# A nanobody against asparagine synthase, residue by residue

The target is a glutamine-hydrolyzing asparagine synthase from Candidatus Egerieicola pullicola, possibly just one domain of it: MRQKRPIPAKTADKKKLGFPVPVRAWLRDEQYAGVVRKAFNTPAAEQFFRTKELNAMLDQHISGKRDNWRQIWCIFMFLVWYDEYFVKR

The starting binder is a nanobody, numbered sequentially rather than by an antibody scheme: EVQLQASGGGLVQAGGSLRLSCAASRSIADAPFSGWYRQAPGKQRELVASISYDGDTNYPDSVKGRFAISRDNAENTVYLQMNSLKPEDTAVYYCNTLYSDGRIFWGQGTQVTVSS

Co-folded model of the target and the binder:
Amino acid sequence: MRQKRPIPAKTADKKKLGFPVPVRAWLRDEQYAGVVRKAFNTPAAEQFFRTKELNAMLDQHISGKRDNWRQIWCIFMFLVWYDEYFVKR
Amino acid sequence: EVQLQASGGGLVQAGGSLRLSCAASRSIADAPFSGWYRQAPGKQRELVASISYDGDTNYPDSVKGRFAISRDNAENTVYLQMNSLKPEDTAVYYCNTLYSDGRIFWGQGTQVTVSS
Repeated sequence: MRQKRPIPAKTADKKKLGFPVPVRAWLRDEQYAGVVRKAFNTPAAEQFFRTKELNAMLDQHISGKRDNWRQIWCIFMFLVWYDEYFVKR
Repeated sequence: EVQLQASGGGLVQAGGSLRLSCAASRSIADAPFSGWYRQAPGKQRELVASISYDGDTNYPDSVKGRFAISRDNAENTVYLQMNSLKPEDTAVYYCNTLYSDGRIFWGQGTQVTVSS
């Protein structure tokens, strides 16, 4: 689903500074999904996973064939963490 | 909660430059994504620059070669250098950062006005 930015309620004490965005929808936007796809095709990804399966998982999510957002996010965050601590940025 | 403070906007003549800053209250060192967006009156918000956790950047054709995104992890700040500004670049500019817990936080807008 695409993100919507609601008008903040006047009585809400939380400002609109940090609206949650569903990762499910984020992963279907090409601008953001491209970051994930690049991560899934790095040497680090090849070391720990079968990258053909990672790319299929992402493709199925983007097309709407399957809702794989939790699995994609978990793997992506591991790769981000690995990059920070072992690959050096 | 994470706060993003966008600043650096203003009035500038066509051909001029501005540098926008997006200061975060929490470390951005391992944030998967940060972006700058703009929204002109009556138009949808559009991405104008992004930087990913590995330092890779992306720009739409409308600003490629004129805008440059960067980040300073020690200052927890993401920058947008805007050069060769055109009246068409007039908009409110917003920054965001996606953190490792899957949350995206947005800064308030900063107005950029480019006079001809």

The site is largely helical. It offers the hydrophobic target residues W26, Y32, V35, W73, F76, M77 and V80, alongside the charged K38 and D83. All three of the binder's CDR loops reach it, as does part of the framework. Every structure here is generated by a model, and every binding effect is predicted from those structures rather than measured.

## Hydrophobic contacts from CDR3 and CDR2

The binder with L to T at position 98 is predicted to underperform the starting design by a wide margin. Its original L98, in CDR3, rests against the target's W26 and W73, whereas the mutant cannot be placed reliably. Threonine is shorter and partly polar, probably a poor partner for tryptophan rings.

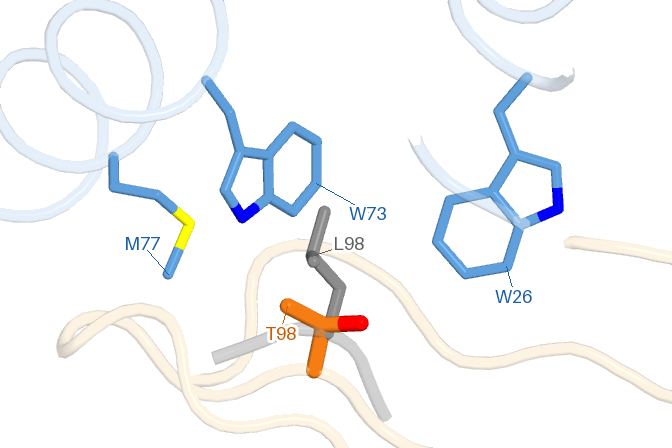
L to T at binder position 98 near target W26, W73 and M77, with the old side chain gray, the new one orange and target residues blue. These views use one predicted model apiece and draw its polar contacts as dashes; the discussion ignores those that don't recur across predictions.

The binder bearing Y to V at position 53 is expected to stick far less well than the best design so far, still the starting one. In CDR2, Y53 lies across the target's V35, A39, F76, V80 and D83. The mutant has no dependable pose, and valine presumably cannot span that surface.

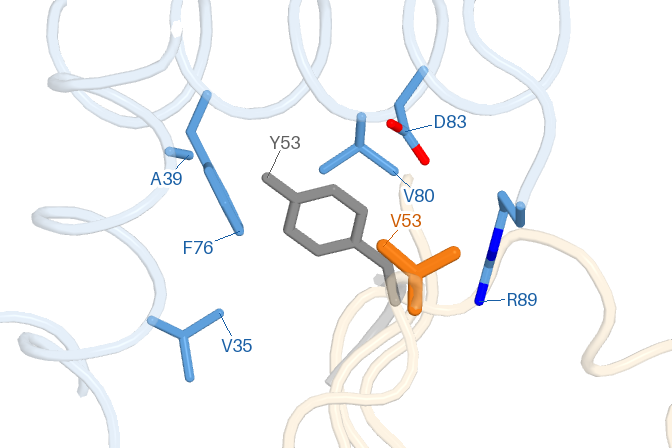
Y to V at binder position 53, overlaid on the earlier pose, with target V35, A39, F76, V80 and D83.

Relative to the best design so far, Y to K at position 53 greatly weakens the predicted association. Again the model finds no convincing arrangement. Lysine has length, and might pair with the target's D83, but a flexible charged chain seems no replacement for a flat ring.

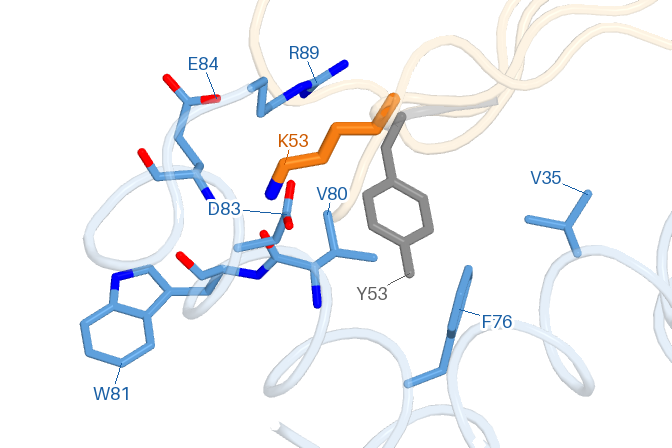
Y to K at binder position 53, overlaid on the earlier pose, with target V35, F76, V80, D83 and E84.

If L to A is introduced at position 98, the computed verdict is severe impairment. The pose is uncertain, but alanine is likely too short to cover the target's W26 and W73. Being nonpolar is apparently not enough.

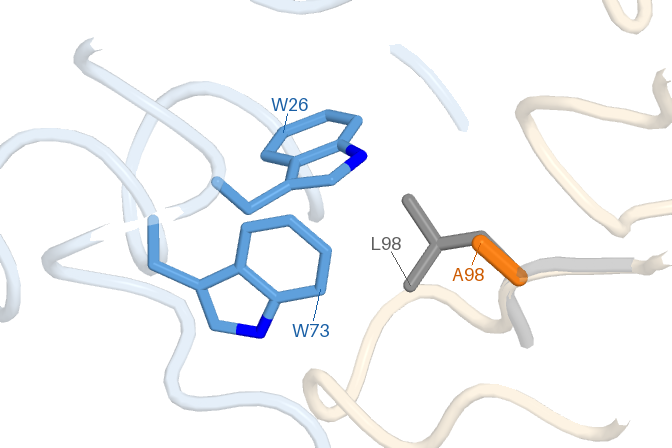
L to A at binder position 98, overlaid on the earlier pose, with target W26 and W73.

## Around the target's V35 and K38

The mutant with F to L at position 33 and S to A at position 52 is a keeper, predicted to bind better than the best design so far. In CDR1, L33 keeps phenylalanine's contacts with the target's Y32 and V35 and adds Q31. In CDR2, A52 only grazes the V35 that serine pressed against.

The pose also shifts: binder L98 trades the target's W73 for Y32, binder S100 meets M77, and binder Y37 loses its hydrogen bond to Y32. Neither substitution can claim the gain alone, and both carry forward.

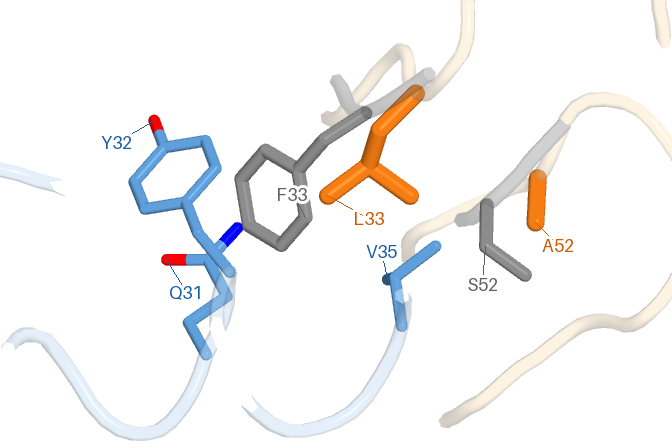
F to L at binder position 33 and S to A at 52, with target Q31, Y32 and V35.

When D to N is introduced at position 54, the modelled complex is weaker than with the best design so far. The binder's D54 forms a salt bridge with the target's K38, while N54, in a shifted pose, merely brushes the target's D83 and K88. Asparagine is nearly the same shape, which suggests that the charge matters.

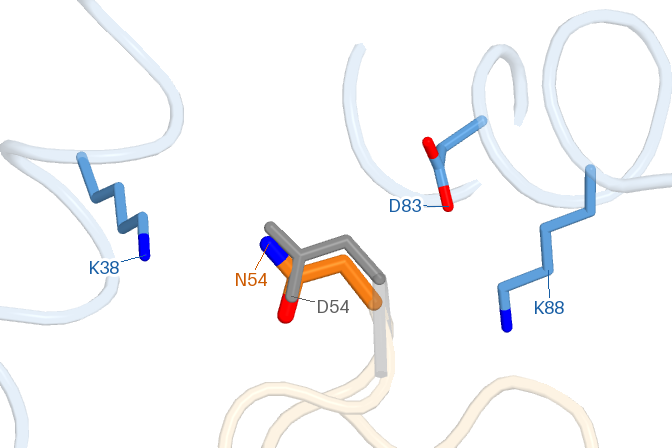
D to N at binder position 54, with target K38, D83 and K88.

The binder with D to S at position 54 and S to F at position 100 is predicted to fall far short of the best design so far. No trustworthy pose emerges. Serine cannot make the salt bridge to the target's K38, and phenylalanine may crowd the target's M77, so either could be responsible.

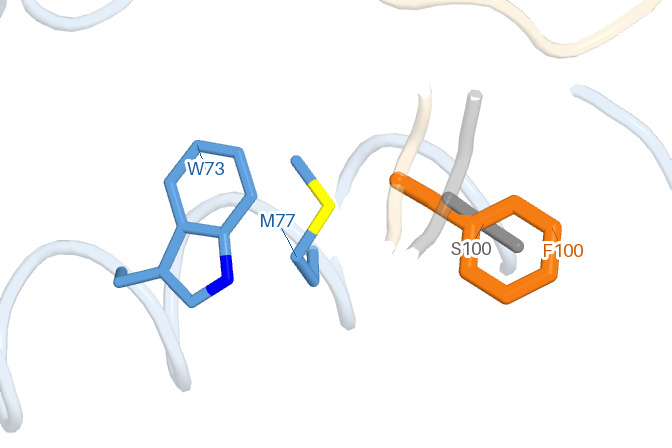
S to F at binder position 100, with target W73 and M77.

## The target's tryptophans and their surroundings

The binder bearing L to G at position 98 is expected to stick much less well than the best design so far. Leucine's contacts with the target's W26 and Y32 vanish, the pose moves, and the backbone of binder G102 loses its hydrogen bond to W26. Leucine may therefore also help position the loop.

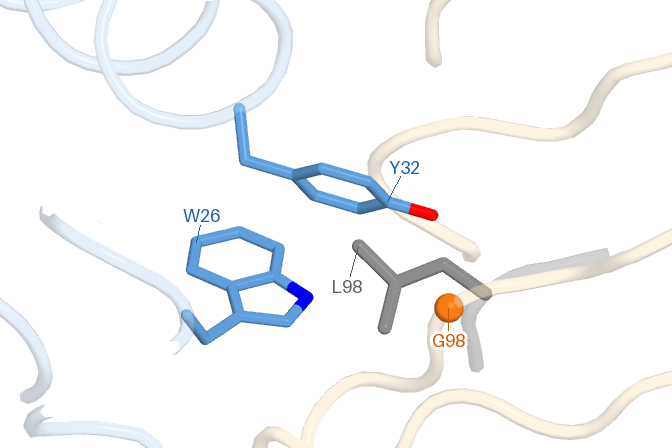
L to G at binder position 98, with target W26 and Y32.

Relative to the best design so far, P to L at position 32 greatly strengthens the predicted association. In CDR1, proline leans on the target's F76, whereas leucine reaches W73 and V80. Its longer hydrophobic side chain plausibly fills this patch better, even though binder S100 loses its packing against the target's M77. L32 carries forward.

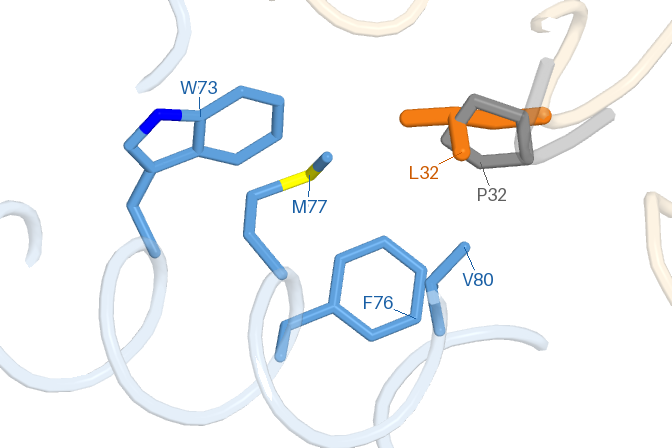
P to L at binder position 32, with target W73, F76, M77 and V80.

If D to A at position 54 and S to M at position 100 are introduced, the computed verdict is a large impairment against the best design so far. A54 gives up the salt bridge to the target's K38, and M100, like serine, only skims the target around W73 and M77. Binder L32 gains contact with the target's F76, to no avail. The lost charge is a likely cause, though methionine may contribute.

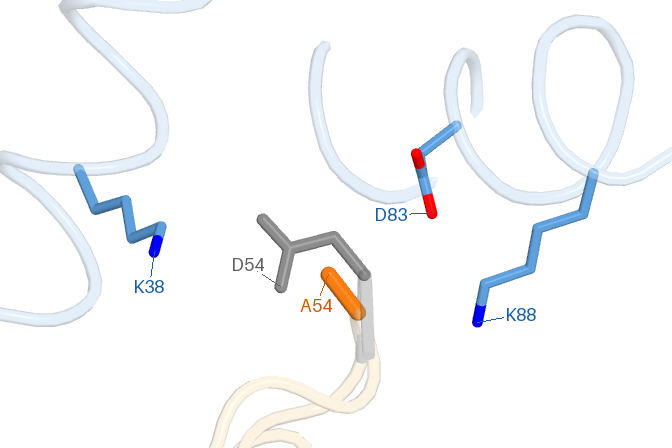
D to A at binder position 54, with target K38, D83 and K88.

## Along CDR3

The mutant with Y to N at position 99 and R to M at position 103 is one to drop, predicted to bind worse than the best design so far. Locally little changes: position 99 still grazes the target's W73, and position 103 still rests on its P20. Elsewhere, binder L32, Y37 and I104 gain contacts while A52 and L98 lose some. This mixed picture does not explain the decline.

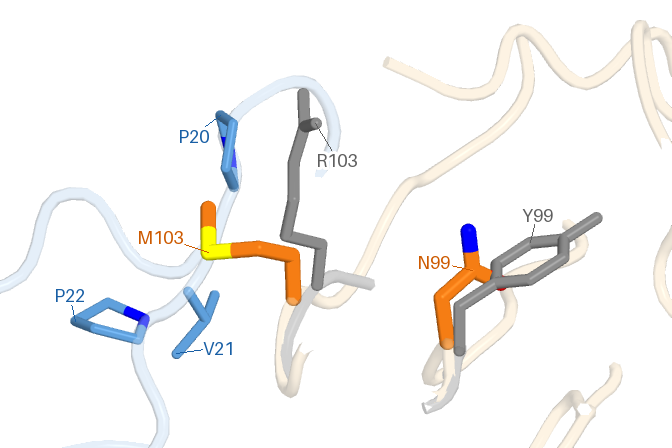
Y to N at binder position 99 and R to M at 103, with target P20, V21 and P22.

When I to Q is introduced at position 104, the modelled complex is much weaker than with the best design so far. Glutamine keeps isoleucine's contacts with the target's W26 and Y32 and even hydrogen-bonds to Y32, while binder W106 picks up the target's L17. Added contacts can mislead: burying a polar amide between aromatic rings may cost more than the bond repays.

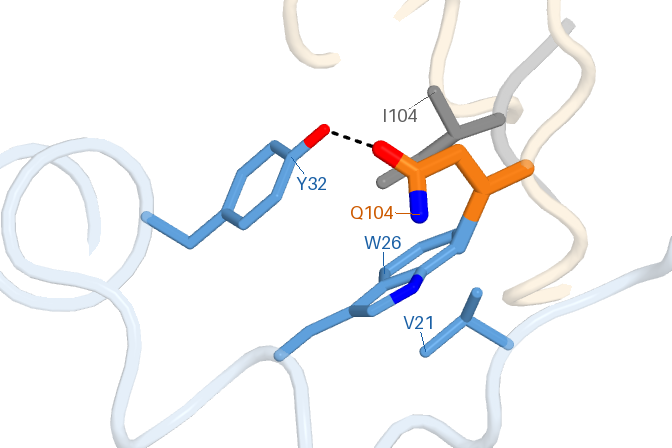
I to Q at binder position 104, with target V21, W26 and Y32.

The binder with Y to I at position 99 is predicted to roughly match the best design so far. Tyrosine is only in light contact with the target's W73, and isoleucine makes no consistent contact, so there seems little to lose. Y99 stays.

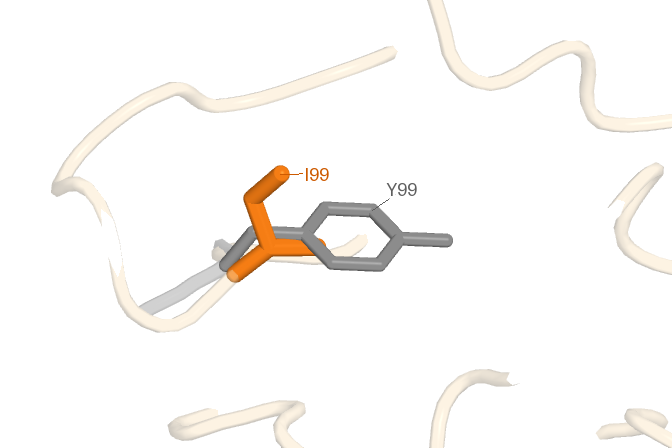
Y to I at binder position 99, with no target residue close enough to be drawn.

## CDR1 and the neighboring loops

The binder bearing L to F at position 33 is expected to stick better than the best design so far. The restored phenylalanine touches the target's Q31 as well as Y32 and V35, and may cover them more fully, although binder L98 loses contact with Y32. F33 carries forward. This hints that A52 drove the earlier paired gain, but A52 is never tested alone, and position 32 has since changed.

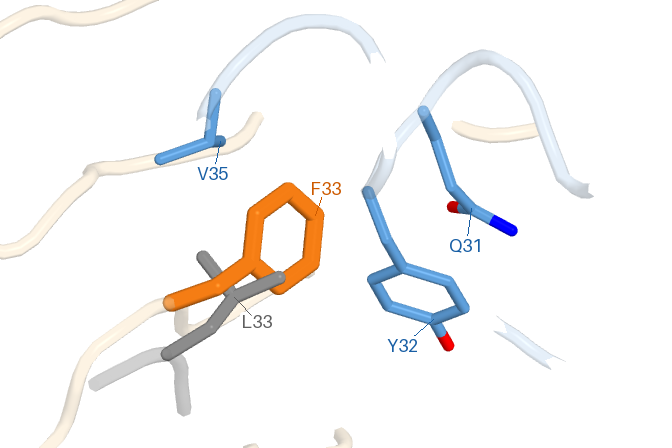
L to F at binder position 33, with target Q31, Y32 and V35.

Relative to the best design so far, L to I at position 32 with S to Y at position 100 sharply weakens the predicted association. Here L32 contacts the target's W73, F76, M77 and V80, while I32 keeps only W73 and F76. Y100 settles against the target's M77. Isoleucine's branching may shorten its reach, but the bulky tyrosine could also be at fault.

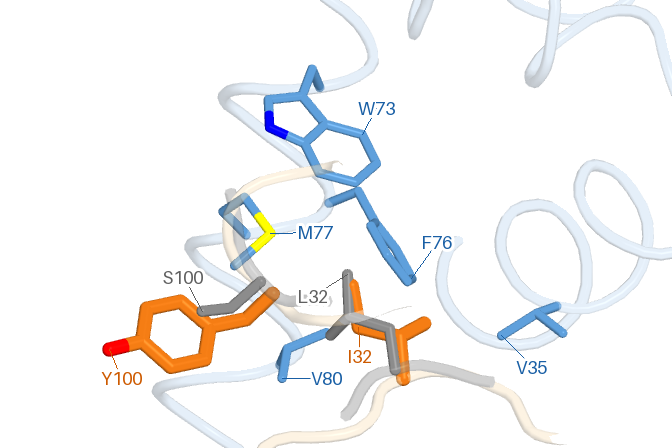
L to I at binder position 32 and S to Y at 100, with target W73, F76, M77 and V80.

If Y to W is introduced at position 53, the computed verdict is major impairment compared with the best design so far. Tryptophan holds on to the target's V80 and D83 but loses V35, F76 and the backbone hydrogen bond to K88. New contacts from binder R103, F105 and Q108 do not compensate. Taken with valine and lysine, this suggests that the site suits tyrosine's particular shape.

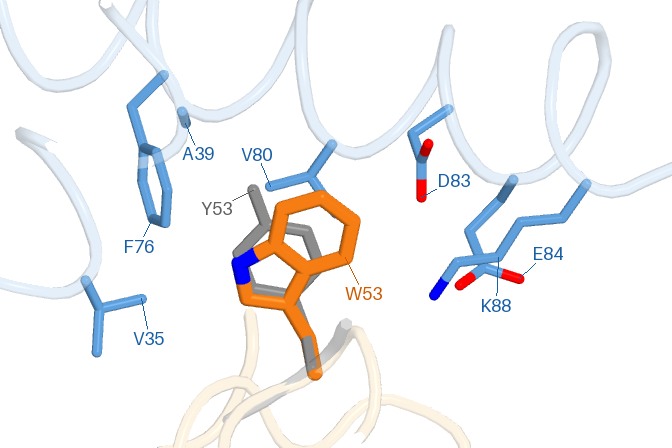
Y to W at binder position 53, the old binder overlaid on the new pose, with target V35, F76, V80, D83 and K88.

The mutant with D to E at position 56 and L to F at position 98 is one to drop, predicted to bind far worse than the best design so far. Beforehand, binder D56 forms a salt bridge with the target's K38, and binder L98 sits against its W26. Both replacements keep the chemistry but add size, and either might spoil the fit. Without a reliable pose, the cause stays open.

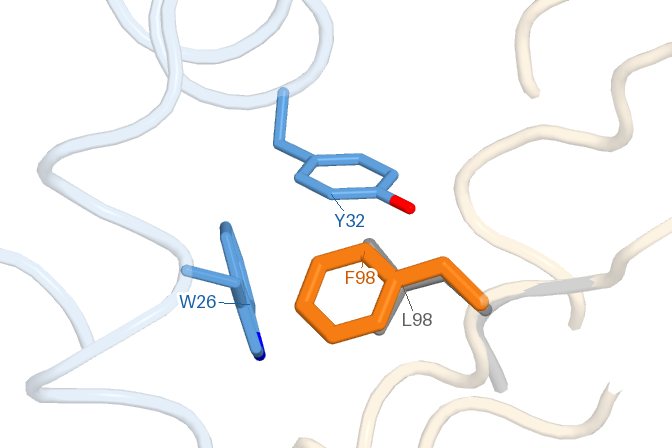
L to F at binder position 98, overlaid on the earlier pose, with target W26 and Y32.

When L to E is introduced at position 98, the modelled complex is far weaker than with the best design so far. The mutant has no credible placement. Glutamate would bring a charge to the target's W26 in place of hydrophobic packing, which is probably costly.

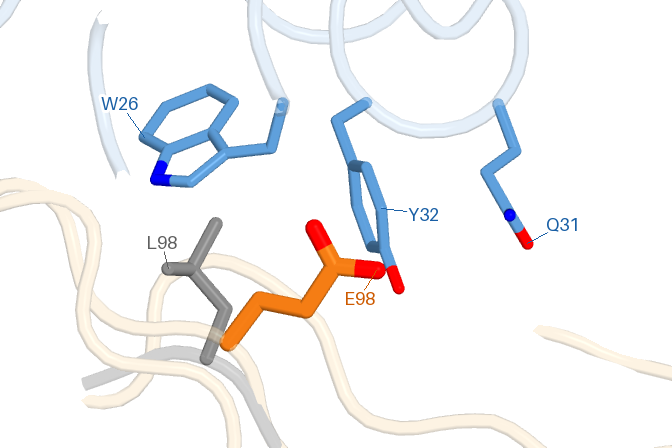
L to E at binder position 98, overlaid on the earlier pose, with target W26, Q31 and Y32.

## The whole interface

The best design overall carries P to L at position 32 and S to A at position 52. Its interface is modelled with confidence, and it is predicted to bind far better than the start.

Its sequence is: EVQLQASGGGLVQAGGSLRLSCAASRSIADALFSGWYRQAPGKQRELVASIAYDGDTNYPDSVKGRFAISRDNAENTVYLQMNSLKPEDTAVYYCNTLYSDGRIFWGQGTQVTVSS

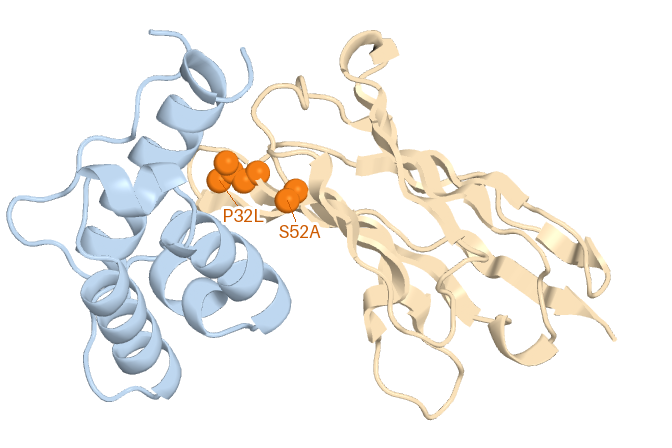
The whole final complex, with the target pale blue, the binder pale orange and side chains that differ from the start as orange spheres.

The predictions favor closely fitting hydrophobic and aromatic side chains on the binder. L32 covers the target's W73, F76, M77 and V80; F33 meets Q31, Y32 and V35; and Y53 stretches from V35 to D83. Binder L98 and I104 sit against the target's W26, with a small A52 beside its V35. They also favor a negative charge at binder position 54, which joins D56 in pairing with the target's K38.

The predictions argue against neutralizing binder position 54, making 104 polar, or replacing Y53 or L98, where every alternative tried fares badly. Large residues at binder position 100 are suspect, though they appear only alongside other substitutions. Position 99, at the margin, seems to tolerate at least isoleucine.